A valine near the beginning of the target's last helix lay between both helices of the binder, its small hydrocarbon side chain approached from either side. The target was the C-terminal domain of the sporulation initiation factor Spo0A, and the binder was a helical miniprotein of 72 residues. No binding measurements entered this account; every structure and every outcome was computed.

Target sequence: MNETEKILCSIGITPNFKGYGYILEAVDILHEHPHKSMEGLYKEIQCKYKVKTWQSVRNAIRYCVARLQVKSNKEAFEKIFEIKLQEDTNIKNSVFLQLIAKNRHY

Starting binder sequence: MPEILRKLKEAYDTLARAANAVGKLIMELYEEFKKAGGEEKEEIRKTLNELLPIPQTISDAQQKVRKLINAQ

Here is the predicted structure of the unmutated complex.
């Protein structure tokens, strides 16, 4: 299991989520192209996974990131990235994906 | 009413740029955070913790402006 998959599972994002594979792909793309726009990123994933709209890719990832509202998941995320999120913190998809991409060893 | 719509679209775009700018700052500080030690690292961490929610807060404000645009 790769480093990104270990991070996702530890923060409550598991393979049963539609966005799980999209996040894996997104992190790989951002590692190689760190300045890629979010819309371009979603459209690339849309094409690869044959998803009807790029907004569906964004929304599936958004749903996964929302798992950080669960306290144990938030605490795991905070420990991994050595940060603290406010109690009702929502972080944007771009921030979430970029933190993982920059933390992962290649 | 076209002037109001134009100004709402301008506000939407300004919020988008602000969210992107804060996102870039977060990533730059995170790279510095990983390299830093001691007091500098703790100062960067405090700043990061305050900045992390801001791009989504701006995005939430953008949604409100979007609704006003769509109501025109």
């Amino acid at each position: 299991m790769n480093e990104t998959e270990k991070i996702l599972c530890s923060i409550g994002i598991t393979p049963n989520f539609k966005g799980y594979g999209y996040i894996l792909e997104a992190v790989d793309i951002l590692h190689e192209h760190p300045h890629k726009s979010m819309e371009g990123l979603y459209k690339e994933i849309q094409c690869k996974y044959k998803v009807k709209t790029w907004q569906s890719v964004r929304n599936a990832i958004r749903y996964c990131v929302a798992r950080l509202q669960v306290k144990s998941n938030k605490e795991a995320f905070e420990k991994i990235f050595e940060i603290k999120l406010q109690e009702d913190t929502n972080i944007k998809n771009s921030v979430f994906l970029q933190l993982i991409a920059k933390n992962r060893h290649y | 009413m076209p002037e109001i719509l134009r100004k709402l679209k301008e506000a939407y775009d300004t919020l988008a740029r602000a969210a992107n700018a804060v996102g870039k700052l977060i990533m730059e500080l995170y790279e510095e955070f990983k390299k830093a030690g001691g007091e500098e690292k703790e100062e960067i961490r405090k700043t990061l913790n305050e900045l992390l929610p801001i791009p989504q807060t701006i995005s939430d404000a953008q949604q409100k402006v979007r609704k006003l645009i769509n109501a025109q």

That valine, V95, shared a helical face with Q98, L99, K102 and N103, and the binder's first helix lay along this face. The second helix followed the target loop running from E82 to K92. Each mutant was compared with the reference, the best design up to that point, which at first was the starting binder. All mutations were in the binder.

Given N49D, the binder was predicted to bind much as before. On the second helix, N49 had packed against the target's K84 and hydrogen-bonded to its backbone, and aspartate, nearly identical in shape, did both. The binder's P53 gained contact with T89, while R45 lost its bond to the backbone of the target's E82. A negative charge beside the lysine brought no evident benefit, and the reference stood.

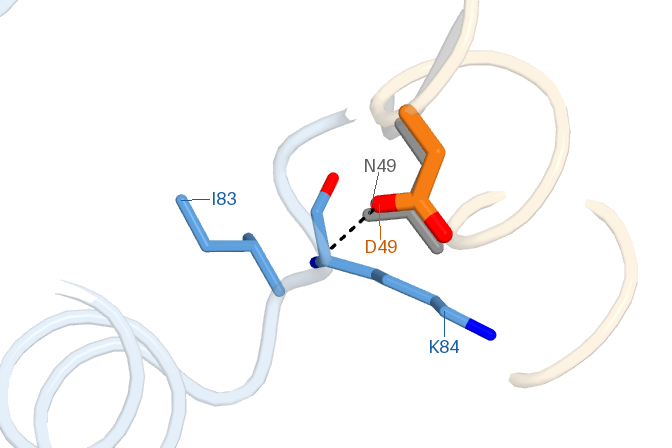
N49D beside target residues I83 and K84, with the old side chain in gray, the new one in orange and the target's residues in blue. Throughout, dashed lines are the polar contacts of just the one model drawn; some don't hold up in repeat predictions, and the text doesn't count them.

For F33W, predicted affinity declined from the reference. F33, on the first helix, had rested against the target's E82 at the start of the loop. The mutant could not be placed on the target with confidence, so its contacts were unknown. The larger, rigid indole may have been hard to accommodate there.

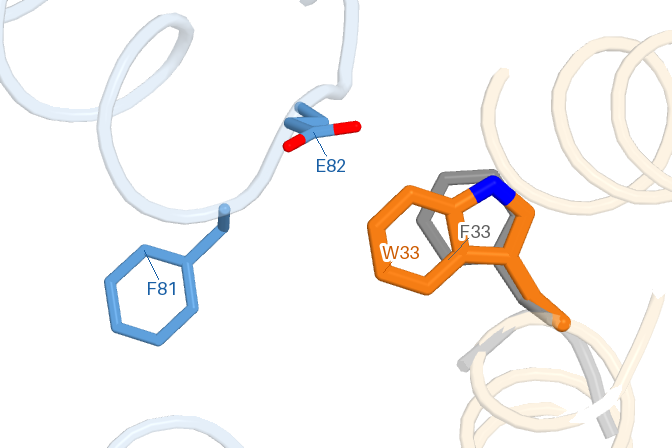
F33W with target residues F81 and E82.

Between the reference and K34R+P55W, the better predicted binder was the reference. K34, on the first helix, had hydrogen-bonded to the backbone of the target's K102, and P55, on the second, had fitted against K92 and V95. No reliable complex emerged for the mutant. Tryptophan in place of a compact proline could have crowded the interface, but the two mutations could not be judged separately.

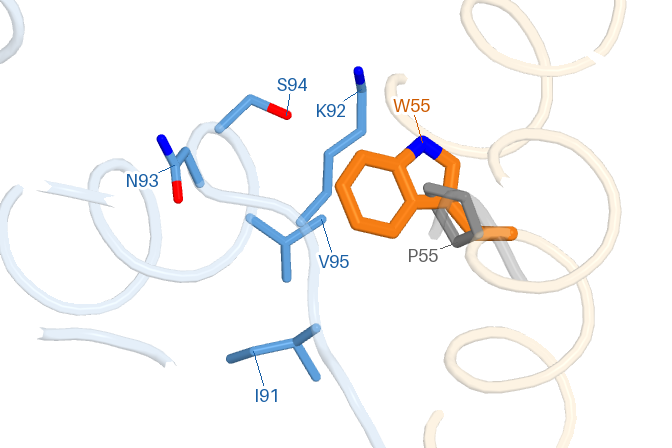
P55W, laid onto the reference pose, with target residues I91 through V95.

The predicted effect of Y30K on binding was unfavorable. From the first helix, Y30 had served two purposes, packing against the target's L99 and hydrogen-bonding to N103. The mutant's position on the target was uncertain. Lysine can donate hydrogen bonds, but it offers no broad ring to cover a leucine, and it probably brought unwelcome charge near the target's K102.

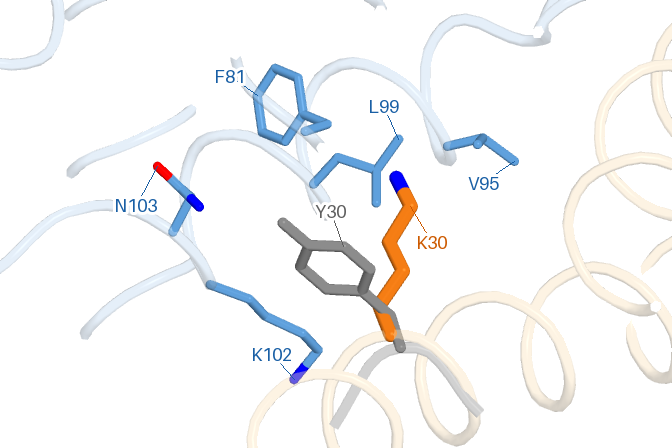
Y30K, laid onto the reference pose, with target residues F81, V95, L99, K102 and N103.

With M27R+R45K, the binder was expected to bind less well. M27 had lain across the target's V95, Q98, L99 and K102, a surface rich in hydrocarbon, while R45 had reached from the second helix to the backbone of E82. Again the model settled on no dependable arrangement. Burying arginine's charge would plausibly be costly, and lysine has less reach and fewer hydrogen-bond donors than arginine, so either mutation could have contributed.

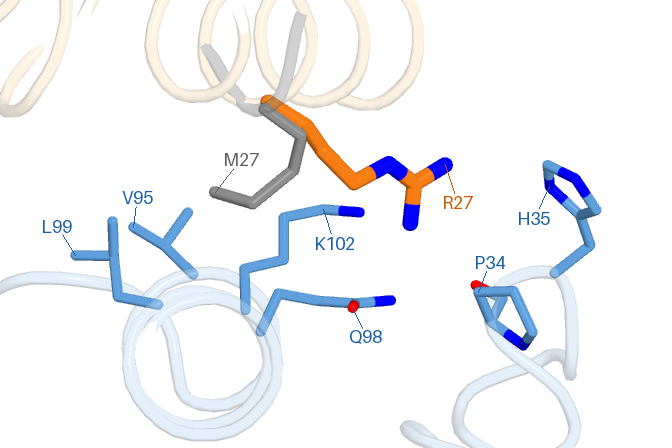
M27R, laid onto the reference pose, with target residues including V95, Q98, L99 and K102.

P55N lowered the predicted affinity relative to the reference. Here the proline was replaced alone, and the mutant lacked a trustworthy binding mode. Its ring had offered a small nonpolar surface to the target's V95 and K92, which a polar amide would probably match poorly. Proline also constrains the backbone, so the local shape of the second helix may have mattered too.

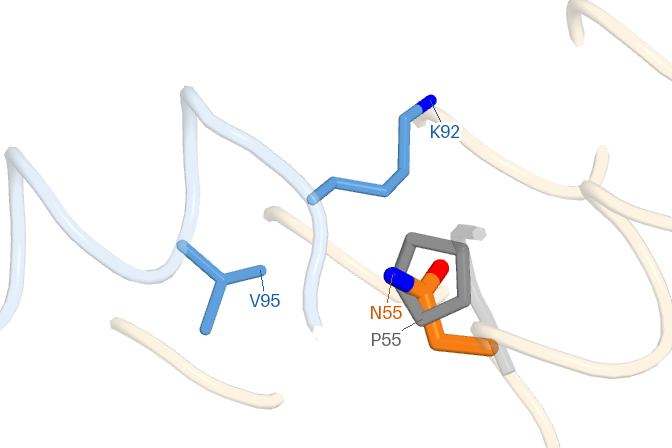
P55N with target residues K92 and V95.

Neither F33R nor the reference emerged as the better predicted binder. Arginine kept the phenylalanine's packing against the target's E82 and added hydrogen bonds to the backbone of F81 and E82. The binder's Y30 gained contact with F81 and K102, and P53 with T89, but R45 lost its bond to E82. One arginine appeared to have taken over from another. The position evidently did not require a ring, and a flexible chain may have fitted where tryptophan could not. The reference was retained.

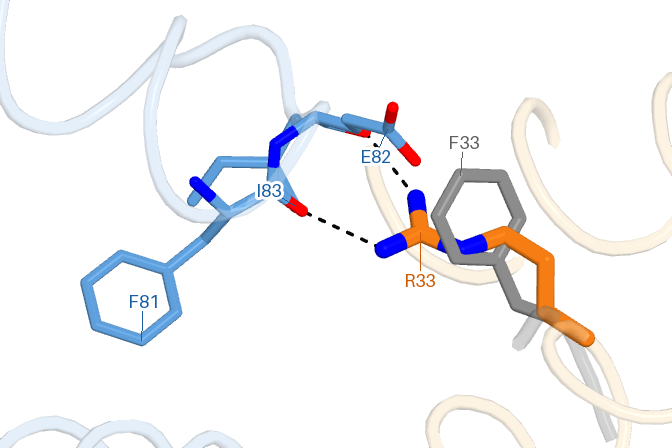
F33R with target residues F81, E82 and I83.

The binding outlook for E50A was neutral in the prediction. E50, on the second helix, had only grazed the target's Q86, and alanine made no persistent contact. Elsewhere Y30 gained packing against the target's K102, and P55 lost it against V95. The glutamate seemed dispensable, but its removal earned the mutant no place as the reference.

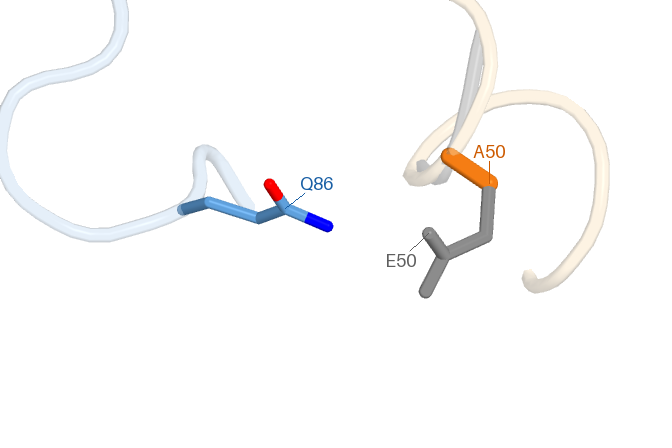
E50A with target residue Q86.

Given N49S, the binder was predicted to bind far better, and this mutant became the reference. Serine preserved the hydrogen bond to the backbone of the target's K84 while giving up asparagine's packing against that residue. The gains appeared elsewhere: the binder's Y30 and L48 both met I83, and P53 met T89. A shorter side chain probably let the binder settle closer to the loop and cover its isoleucine. That would also explain why aspartate, as large as asparagine, had made little difference.

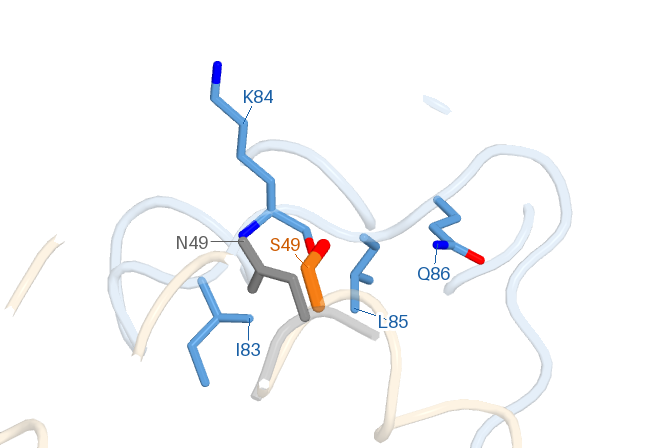
N49S with target residues I83, K84, L85 and Q86.

For I44L+Q56S, predicted affinity hardly departed from that of the new reference, which was kept. Position 44, on the second helix, had no lasting contact with the target as either residue. Further along, Q56 had hydrogen-bonded to the target's R62 and packed against N90 and K92, whereas serine confined itself to N90, packing against it and forming a hydrogen bond. The new polar contact may have compensated for those lost.

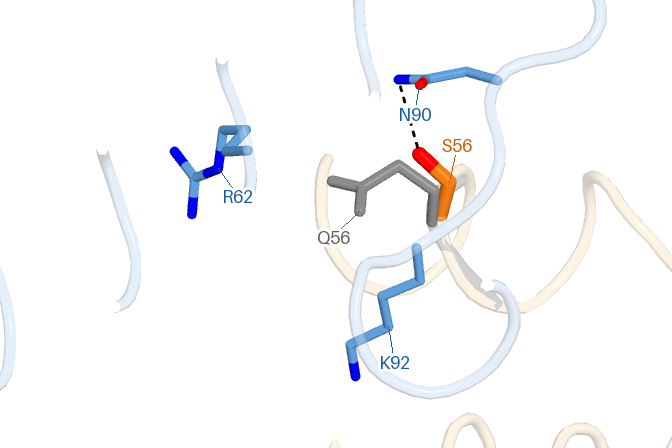
Q56S with target residues R62, N90 and K92.

Of the reference and K34Q+P55D, the reference was by far the better predicted binder. The mutations replaced the lysine that bonded to the backbone of the target's K102 and put a carboxylate where proline had met K92 and V95. The mutant could not be positioned reliably. Charge beside a valine would be consistent with the earlier difficulty at position 55, although K34Q may have shared responsibility.

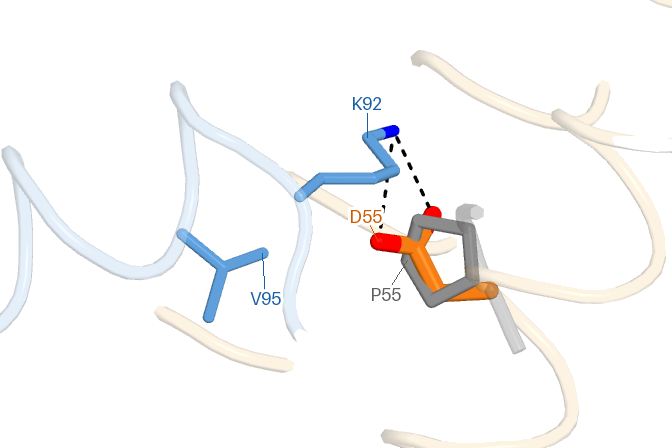
P55D with target residues K92 and V95.

The predicted outlook for G23L was negative. G23, on the first helix, had made no regular contact, and leucine reached the target's S94 and V95. Although the binder's L52 also gained contact with L85, I26 and M27 both lost V95, and Y30 lost I83. The added bulk seemed to act as a wedge, making contacts of its own while displacing those of its neighbors.

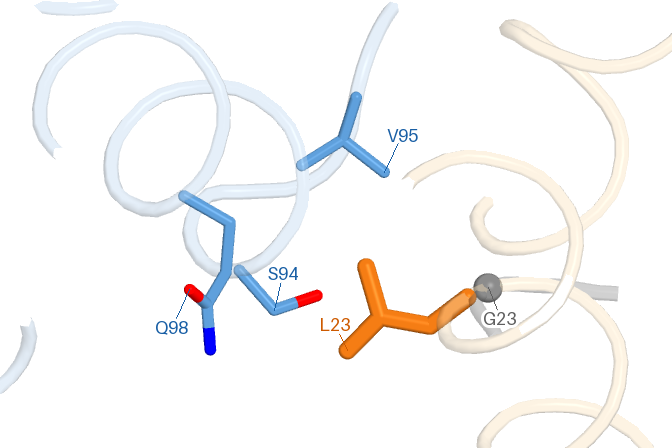
G23L with target residues S94, V95 and Q98.

When F33W was introduced into the binder carrying S49, it was expected to bind far worse than the reference. Phenylalanine had still been packing against the target's E82, and tryptophan once more left the complex poorly defined. Its occurrence in two backgrounds strengthened the inference that a large fused ring did not suit this position.

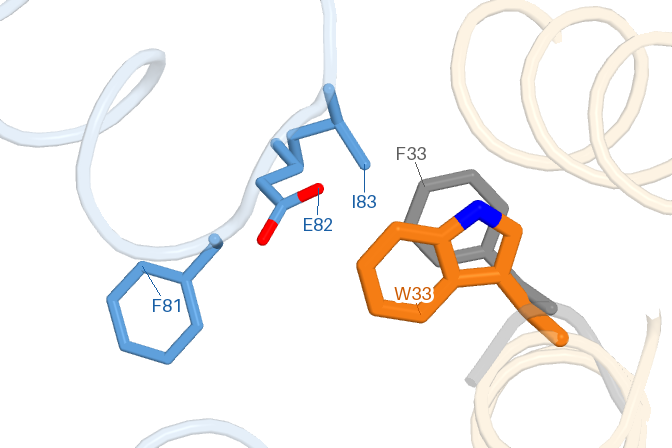
F33W with target residues F81, E82 and I83.

I44L+E50K improved on the reference in predicted affinity and replaced it. In the outgoing reference, E50 had hydrogen-bonded to the target's Q86; neither the new lysine nor L44 held any steady contact with the target. The contacts therefore did not explain the gain. Reversing the charge might have favored approach to the acidic E87 and D88 in the target loop, but neither mutation was tried alone, and both were carried forward.

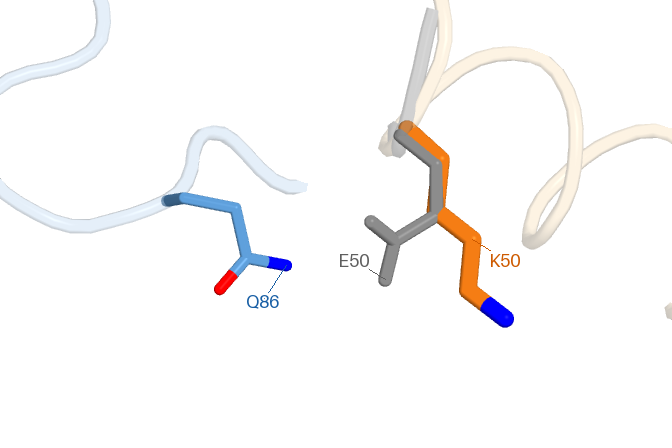
E50K with target residue Q86.

Between this reference and its G23L mutant, the better predicted binder was the reference. Glycine now just brushed the target's V95. Leucine again packed against S94 and V95, and again the binder's I26 and M27 lost their contact with the valine. The repetition suggested that the absence of a side chain left room for the helices to meet.

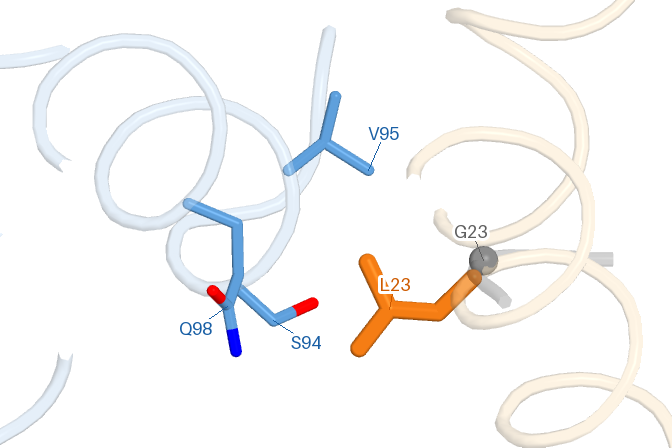
G23L with target residues S94, V95 and Q98.

The binding outlook for M27I was predicted to be favorable, and the mutant became the reference. Isoleucine retained methionine's packing against the target's Q98, L99 and K102 but no longer reached V95, which remained covered by the binder's I26 and P55. Meanwhile Y30 gained contact with the target's F81. A shorter, less flexible hydrocarbon may have filled the site adequately while allowing the tyrosine to seat more fully.

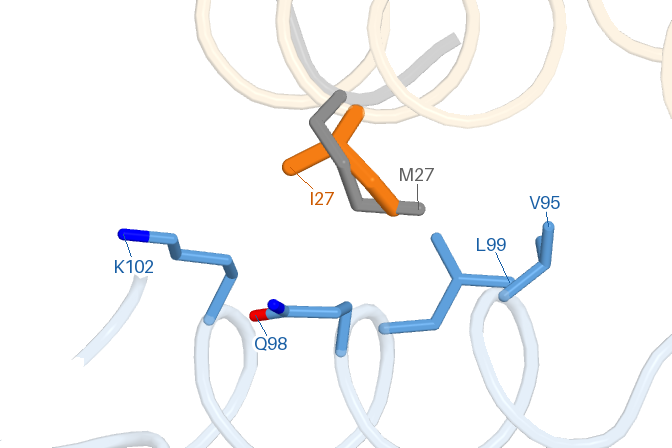
M27I with target residues V95, Q98, L99 and K102.

This last reference was the best design overall. It carried M27I+I44L+N49S+E50K, had a confidently modelled interface, and was predicted to bind far better than the starting binder.

Final binder sequence: MPEILRKLKEAYDTLARAANAVGKLIIELYEEFKKAGGEEKEELRKTLSKLLPIPQTISDAQQKVRKLINAQ

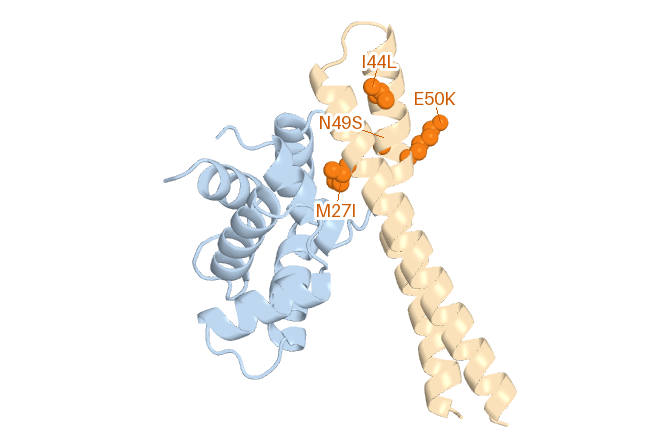
The final complex, with the target in pale blue, the binder in pale orange and the side chains that differ from the start as orange spheres.

The predictions favored a binder that covered the target's nonpolar surface closely and bonded to the backbone around it. On the first helix, this meant hydrocarbon at positions 26 and 27 against V95 and L99, with isoleucine preferred to methionine at 27, and tyrosine at 30 to span F81, I83, L99 and K102 while bonding to N103. On the second, it meant leucines at 48 and 52 over I83, a small serine at 49 for the backbone of K84, and proline at 55 against K92 and V95. K34 and R45 supplied further backbone bonds, though neither was tested alone. There was more latitude at the margins, where position 33 accepted phenylalanine or arginine, 56 appeared to accept a smaller polar residue, and 50 needed no direct contact. The predictions argued against bulk at 23, tryptophan at 33, lysine at 30 and a polar replacement for P55, and, less certainly, against charge at 27.